# Changing a nanobody against a DUF2442 domain-containing protein

The target is a DUF2442 domain-containing protein from unclassified Spirochaetota.

Target sequence: MLKIKDIKWVNGYKIKVLFDGNNEKICDLSDFLEKGDFVELKDISLFKQFRNTGLSIEWPNELDLSSDTLFYIGN

Starting nanobody, numbered sequentially rather than by an antibody scheme: EVQLQASGGGLVQPGGSLRLSCAASGISIDVHRMSWYRQAPGKQREVVATITPRNRPYYQDSVEGRFTISRDMAKNTVYLQMNSLKPEDTAVYFCNAKDRTAGRISYWGQGTQVTVSS

Predicted structure:
Amino acid sequence: MLKIKDIKWVNGYKIKVLFDGNNEKICDLSDFLEKGDFVELKDISLFKQFRNTGLSIEWPNELDLSSDTLFYIGN
Amino acid sequence: EVQLQASGGGLVQPGGSLRLSCAASGISIDVHRMSWYRQAPGKQREVVATITPRNRPYYQDSVEGRFTISRDMAKNTVYLQMNSLKPEDTAVYFCNAKDRTAGRISYWGQGTQVTVSS
């Protein structure tokens, strides 16, 4: 239902997410990087290797965050 | 013994192309996350392309559309096709293999130099 049209890297661990319906949010993912498999994404070059699946953001280490999560944490 | 042999580097003019090869022995590339990293002088090593065991490619945004990572399972070899090369792509390129699980075991190849200059 909540579709992601585009994801752009902003700076640091922040991404700009354009949702369907022209809603755009800035998501700061730095708090996620302190736990579990997200720690690997502190390597900024790996963090920037994300992919938009249409309903989530995915990274090469098989982590993802759902569109609903991104909408909730976004500003 | 695990070995990753990277080759195919060289000197090329801006706009040119190169194909890097990473021949693996001692592991099967189909069960490892395979990546190309690069390191320019004075800079930190960075990942530029990754292909997962499920054959999903990922790219750094600065190379997406210009670089293509692929695998030849019969040759146990990973490739990086680099098109539309720019001076900013100048670096030593390294092949890396990681266990499927969160990068627990990592193997590195020796680098191959790519130089983009007129």

All structures and binding effects here are model predictions, so experiments might show something different.

## Arg33Ser+Thr50Ser+Ala102Leu

How is binding affected by Arg33Ser+Thr50Ser+Ala102Leu? Hardly at all, by prediction. The changes remove a positive charge from the binder's CDR1 loop, trim a methyl group from CDR2 and add hydrophobic bulk to CDR3. Neither design can be placed reliably on the target, so there are no contacts to compare. The starting design remains the template, the best design so far and the basis for the next mutant.

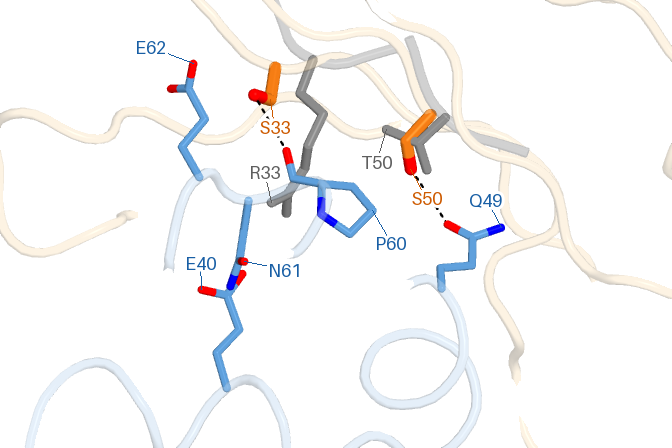
Arg33Ser and Thr50Ser, with old side chains in gray, new ones in orange, and target Glu40, Gln49, Pro60, Asn61 and Glu62 in blue. Only one of the repeated predictions is pictured each time, with dashes for its possible hydrogen bonds; a bond that most other predictions lack is treated as absent in the text.

## Arg33Tyr+Tyr58His+Tyr59Trp

Does Arg33Tyr+Tyr58His+Tyr59Trp affect how the nanobody binds? It seems to: predicted binding weakens. An aromatic ring replaces the CDR1 arginine, and two CDR2 tyrosines become a smaller ring and a larger one. With the binding position still uncertain, contacts cannot explain the decline, and the template stays.

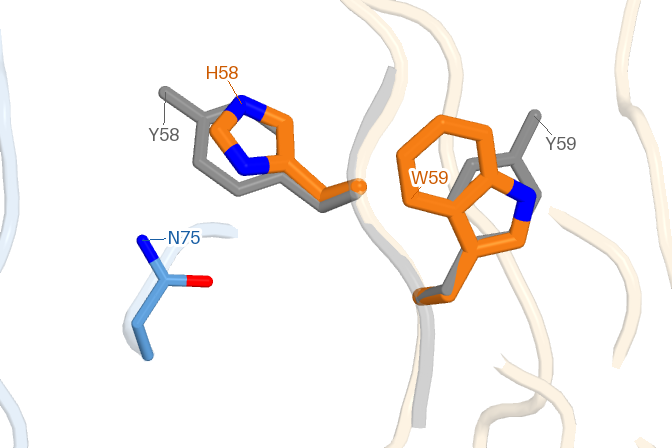
Tyr58His and Tyr59Trp with target Asn75, the template laid onto the mutant's pose.

## Arg33Ile+Pro53Arg+Arg104Lys

Does Arg33Ile+Pro53Arg+Arg104Lys make a better binder? Yes, a far better one in the model, and it becomes the template. Where the starting design has no dependable placement, this mutant has a defined interface. Its Ile33 in CDR1 rests against target Asn61 and Glu62. Its Arg53 in CDR2 makes a backbone hydrogen bond and a salt bridge to target Glu62, and its Lys104 in CDR3 pairs with target Asp37.

Positive side chains plausibly suit this acidic surface, but placement seems to matter, since the binder's net charge is unchanged. No single change can take the credit.

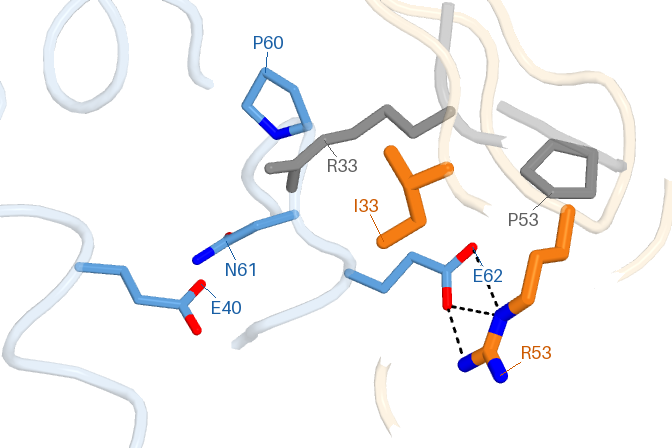
Arg33Ile and Pro53Arg with target Glu40, Pro60, Asn61 and Glu62.

## Ile33Met+Thr50Leu+Arg100Tyr

Is Ile33Met+Thr50Leu+Arg100Tyr a gain or a loss for binding? A large predicted loss. In the template, Arg100 in CDR3 forms salt bridges with target Asp37 and Glu40, which a neutral tyrosine cannot do. The other changes reshape the binder where Ile33 meets target Asn61 and Glu62 and where Thr50 meets target Pro60. Lost charge and poorer fit may both contribute. The mutant has no reliable pose and is set aside.

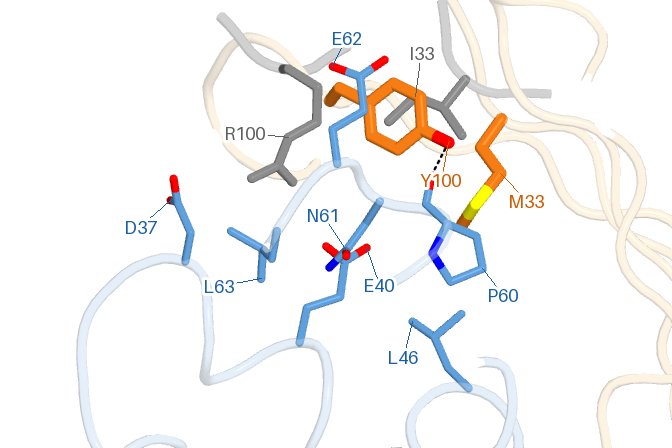
Arg100Tyr and Ile33Met with target residues including Asp37, Glu40, Asn61 and Glu62.

## Ile33Phe+Arg56His+Tyr58Phe

What does Ile33Phe+Arg56His+Tyr58Phe do to binding? It weakens it sharply in the model, so the template stands. In the binder's CDR2, Tyr58 lies against target Arg51, Trp59 and Pro60, and Arg56 touches target Arg51 despite their shared positive charge. Histidine should ease that repulsion and Phe58 keeps a ring, yet no clear interface remains. A bulky ring at binder position 33, the missing tyrosine hydroxyl or lost arginine packing could each be responsible.

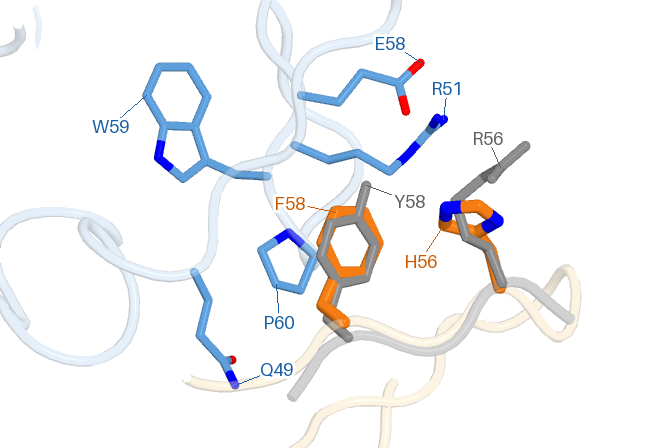
Tyr58Phe and Arg56His with target Gln49, Arg51, Glu58, Trp59 and Pro60.

## Ile33Tyr+Arg56Gln+Lys98Asn

Does Ile33Tyr+Arg56Gln+Lys98Asn alter binding? Apparently so: computed binding falls steeply, and the template is kept. Template residues Ile33, Arg56 and Lys98 touch target Asn61 and Glu62, Arg51, and Glu40 respectively, whereas the mutant cannot be placed with confidence. A ring may again fit poorly at binder position 33, and losing two positive charges may reduce attraction to the acidic site.

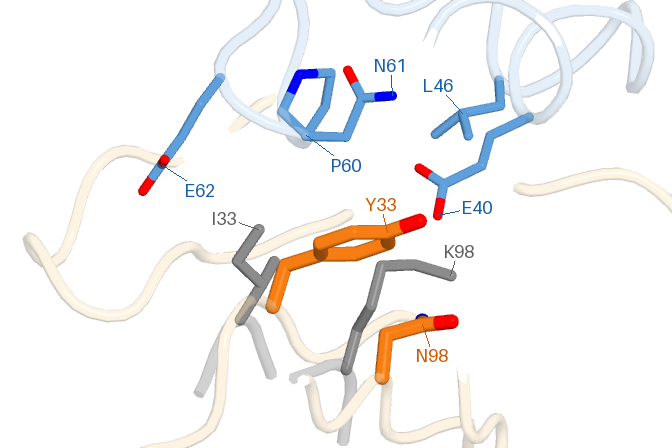
Ile33Tyr and Lys98Asn with target Glu40, Leu46, Pro60, Asn61 and Glu62.

## Ile33Thr+Arg56Gln+Tyr58Asp

Is the nanobody a better binder with Ile33Thr+Arg56Gln+Tyr58Asp? No, it is predicted to be far worse, and the changes are dropped. Threonine keeps the branched shape of binder Ile33 but is smaller and polar, while aspartate lacks the broad ring that Tyr58 lays against target Arg51, Trp59 and Pro60. Although both CDR2 changes look electrostatically kinder to target Arg51, the pose becomes uncertain, suggesting that packing may matter more here.

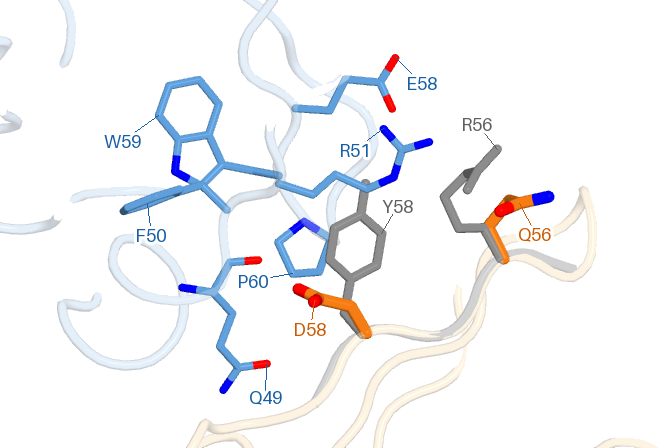
Tyr58Asp and Arg56Gln laid onto the template's pose, with target residues including Arg51, Trp59 and Pro60.

## Ile33Glu+Arg53Tyr+Lys104Asn

Does binding gain or lose from Ile33Glu+Arg53Tyr+Lys104Asn? It is expected to lose heavily, leaving the template in place. The binder gives up the charges that pair Arg53 with target Glu62 and Lys104 with target Asp37. It also puts an acid where its Ile33 touches target Glu62. Attraction probably turns to repulsion, and no convincing pose emerges.

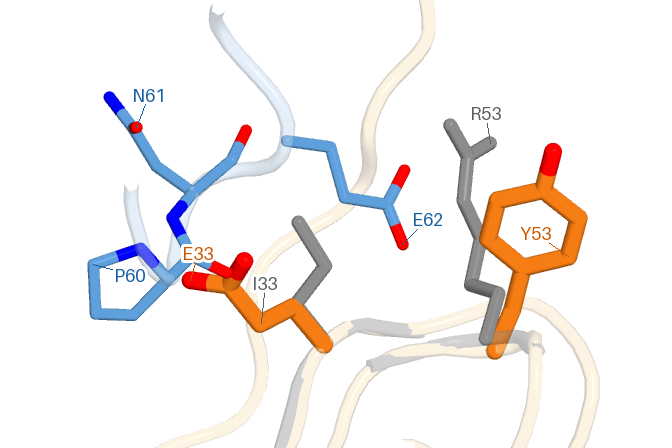
Ile33Glu and Arg53Tyr laid onto the template's pose, with target Pro60, Asn61 and Glu62.

## Tyr59Ala+Lys98Phe+Ser106Asn

How does binding respond to Tyr59Ala+Lys98Phe+Ser106Asn? Positively, according to the prediction, and this mutant becomes the template. In CDR3, Phe98 sits against target Glu40 as Lys98 does before the change, so that contact evidently needs no positive charge. Binder position 59 only grazes target Gln49 as either tyrosine or alanine, and position 106 has no lasting contact in either form. The ring may offer a firmer packing surface, but these contacts do not reveal which change helps.

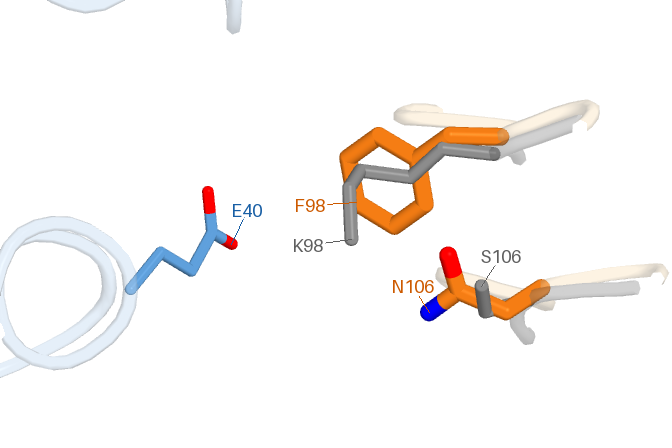
Lys98Phe and Ser106Asn with target Glu40.

## Ile33Pro+Arg56Gly+Arg100Ser

Does Ile33Pro+Arg56Gly+Arg100Ser make a difference to binding? It seems to: modelled binding is much weaker, and the template holds. The template's Arg100 pairs with target Asp37 and Glu40, hydrogen-bonds to the backbone of target Asn61 and leans on target Leu63. Serine is too short to span these and has no charge.

The mutant adopts a different pose, with its Ser100 against target Arg51, its Pro33 against target Arg51, Thr53 and Glu58, and its Gly56 without a steady partner. Losing the arginine anchor may drive the shift, though proline and glycine can also reshape loops.

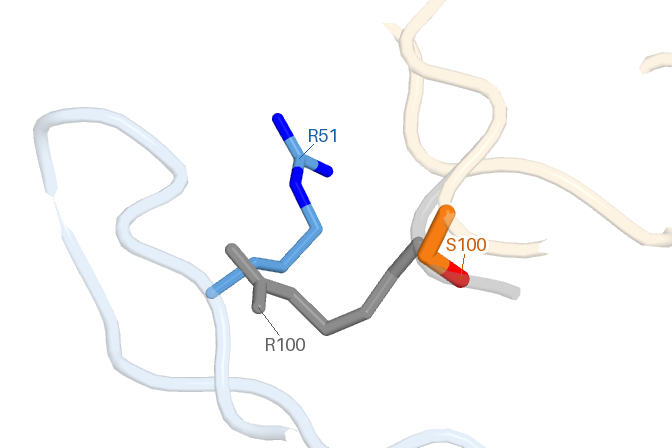
Arg100Ser with target Arg51, the template laid onto the mutant's pose.

## Arg53Lys+Tyr58Ser+Arg100Leu

Does Arg53Lys+Tyr58Ser+Arg100Leu improve the binder? No, predicted binding is far worse, and the mutant is not kept. Lysine preserves the charge that binder Arg53 offers target Glu62, though with less hydrogen-bonding capacity. Leucine cannot form Arg100's salt bridges to target Asp37 and Glu40, and serine cannot cover target Arg51, Trp59 and Pro60 as Tyr58 does. Together these losses could explain why the mutant has no settled position.

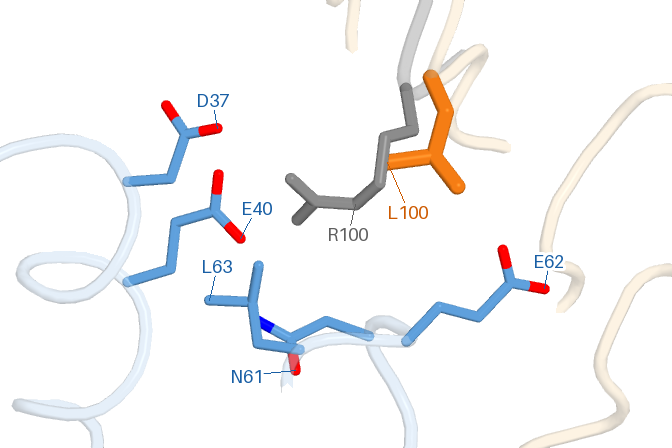
Arg100Leu laid onto the template's pose, with target Asp37, Glu40, Asn61, Glu62 and Leu63.

## Thr50Phe+Thr52Ser+Lys104Val

Would Thr50Phe+Thr52Ser+Lys104Val count as a gain or a loss? A large loss in computed binding, so the template is unchanged. The binder's small Thr50 and Thr52 fit against target Pro60 and Glu62 respectively. Phenylalanine may crowd the first contact and serine may loosen the second, while valine removes the charge that pairs with target Asp37. The mutant's placement is too uncertain to separate these possibilities.

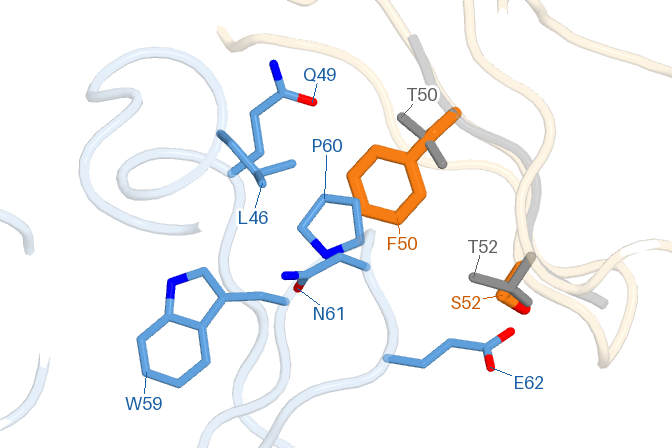
Thr50Phe and Thr52Ser laid onto the template's pose, with target residues including Trp59, Pro60 and Glu62.

## Ile33Trp+Arg53Asp+Tyr58Glu

How is binding affected by Ile33Trp+Arg53Asp+Tyr58Glu? Very negatively, the model predicts, and the template remains. Aspartate reverses the charge of binder Arg53 and would probably repel target Glu62. Tryptophan adds considerable bulk beside target Asn61 and Glu62, and glutamate replaces the ring lying against target Arg51, Trp59 and Pro60. No trustworthy pose survives the combination.

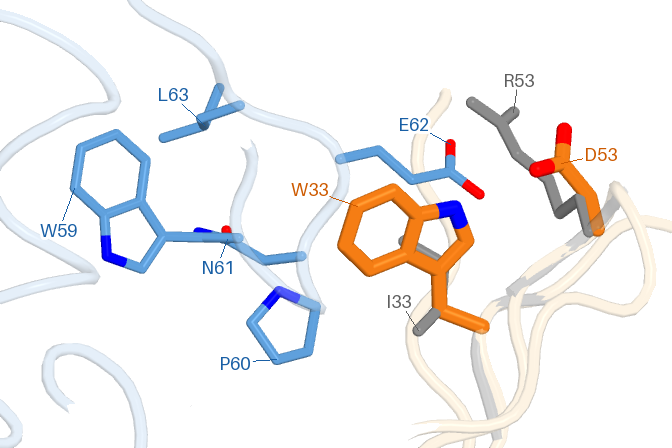
Ile33Trp and Arg53Asp laid onto the template's pose, with target Trp59 through Leu63.

## Thr50Gln+Arg53His+Tyr58Gly

Does Thr50Gln+Arg53His+Tyr58Gly influence binding? It appears to: predicted binding drops greatly, and the template carries on. All three changes lie in CDR2. Mostly neutral histidine is probably a poor substitute in the salt bridge to target Glu62. Of the binder side chains touching target Pro60, Thr50 is lengthened and Tyr58 is removed altogether. The mutant lacks a well-defined interface.

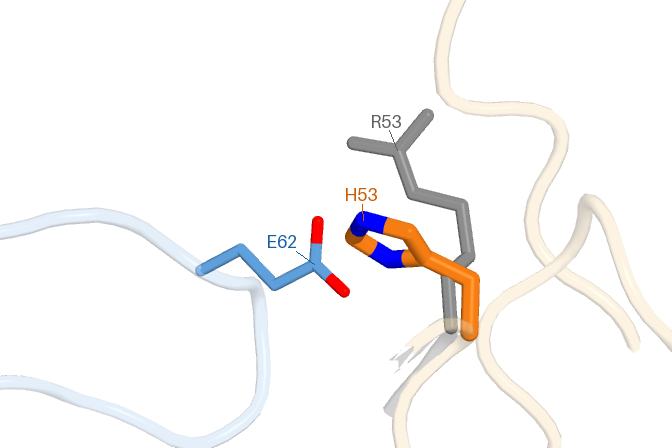
Arg53His laid onto the template's pose, with target Glu62.

## Val31Ser+Pro57Thr+Ile105Ala

Does Val31Ser+Pro57Thr+Ile105Ala make a better binder? Yes, by prediction, and it becomes the template. None of these positions, one in each CDR, touches the target consistently before or after the change. Elsewhere, binder Lys104 gains a salt bridge to target Glu40 alongside the one to Asp37. The benefit may be indirect, through loop shape or less exposed hydrophobic surface, and cannot be assigned to one change.

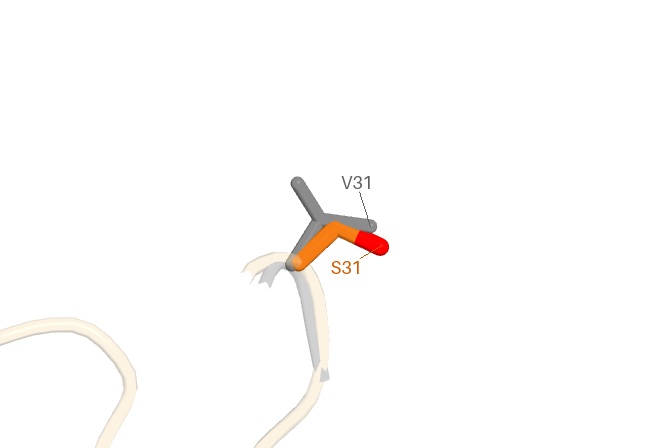
Val31Ser, with no target residue close enough to be drawn.

## Ile29Val+Thr101Ser+Ala102Gly

Is Ile29Val+Thr101Ser+Ala102Gly a gain or a loss? Seemingly neither: predicted binding is about the same, and the template stays. Each change trims one carbon from a CDR1 or CDR3 residue that has no persistent target contact in either form. Binder Lys104 loses its bridge to target Glu40 at no evident cost, which cautions against crediting that bridge for the previous gain.

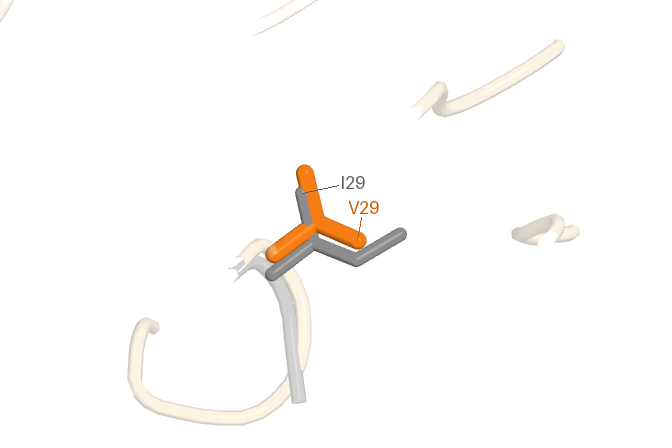
Ile29Val, with no target residue near enough to be shown.

## What this target wants from a binder

The best design overall carries Arg33Ile+Pro53Arg+Arg104Lys, Tyr59Ala+Lys98Phe+Ser106Asn and Val31Ser+Pro57Thr+Ile105Ala. It is predicted to bind far better than the starting design, with moderate confidence in its interface.

Its sequence: EVQLQASGGGLVQPGGSLRLSCAASGISIDSHIMSWYRQAPGKQREVVATITRRNRTYAQDSVEGRFTISRDMAKNTVYLQMNSLKPEDTAVYFCNAFDRTAGKANYWGQGTQVTVSS

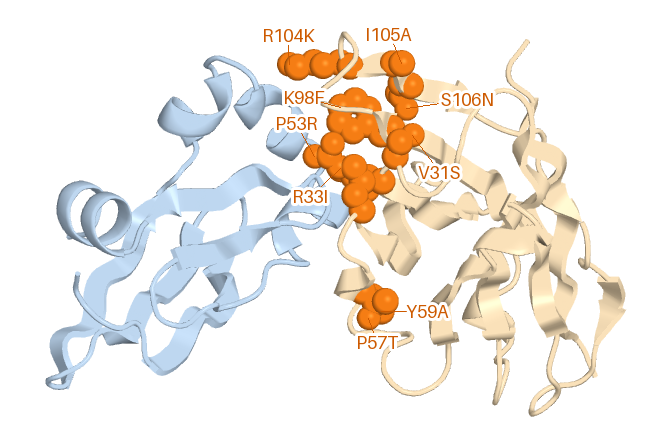
The whole final complex, with the target in pale blue, the binder in pale orange and side chains that differ from the start as orange spheres.

The predictions favor long, positive binder side chains facing the target's acids: Arg53 at target Glu62, and Arg100 and Lys104 at target Asp37 and Glu40. Around them, they favor a compact hydrophobic Ile33 against target Asn61 and Glu62, small Thr50 and Thr52 against target Pro60 and Glu62, and aromatic Tyr58 across target Arg51, Trp59 and Pro60. Binder position 98 accepts phenylalanine against target Glu40. The unchanged framework also takes part, with backbone hydrogen bonds from Val47 to target Ser45 and Gln49 and from Gln60 to target Gln49.

The predictions disfavor combinations that remove the salt-bridging charges, put acids beside target Glu62, enlarge binder positions 33 or 50, or replace binder Tyr58. Even Arg56, despite sitting near the like-charged target Arg51, is replaced only in mutants that fare far worse. Because the changes always come in groups, each preference is an inference, but the overall pattern favors preserving this core and varying the loop positions around it.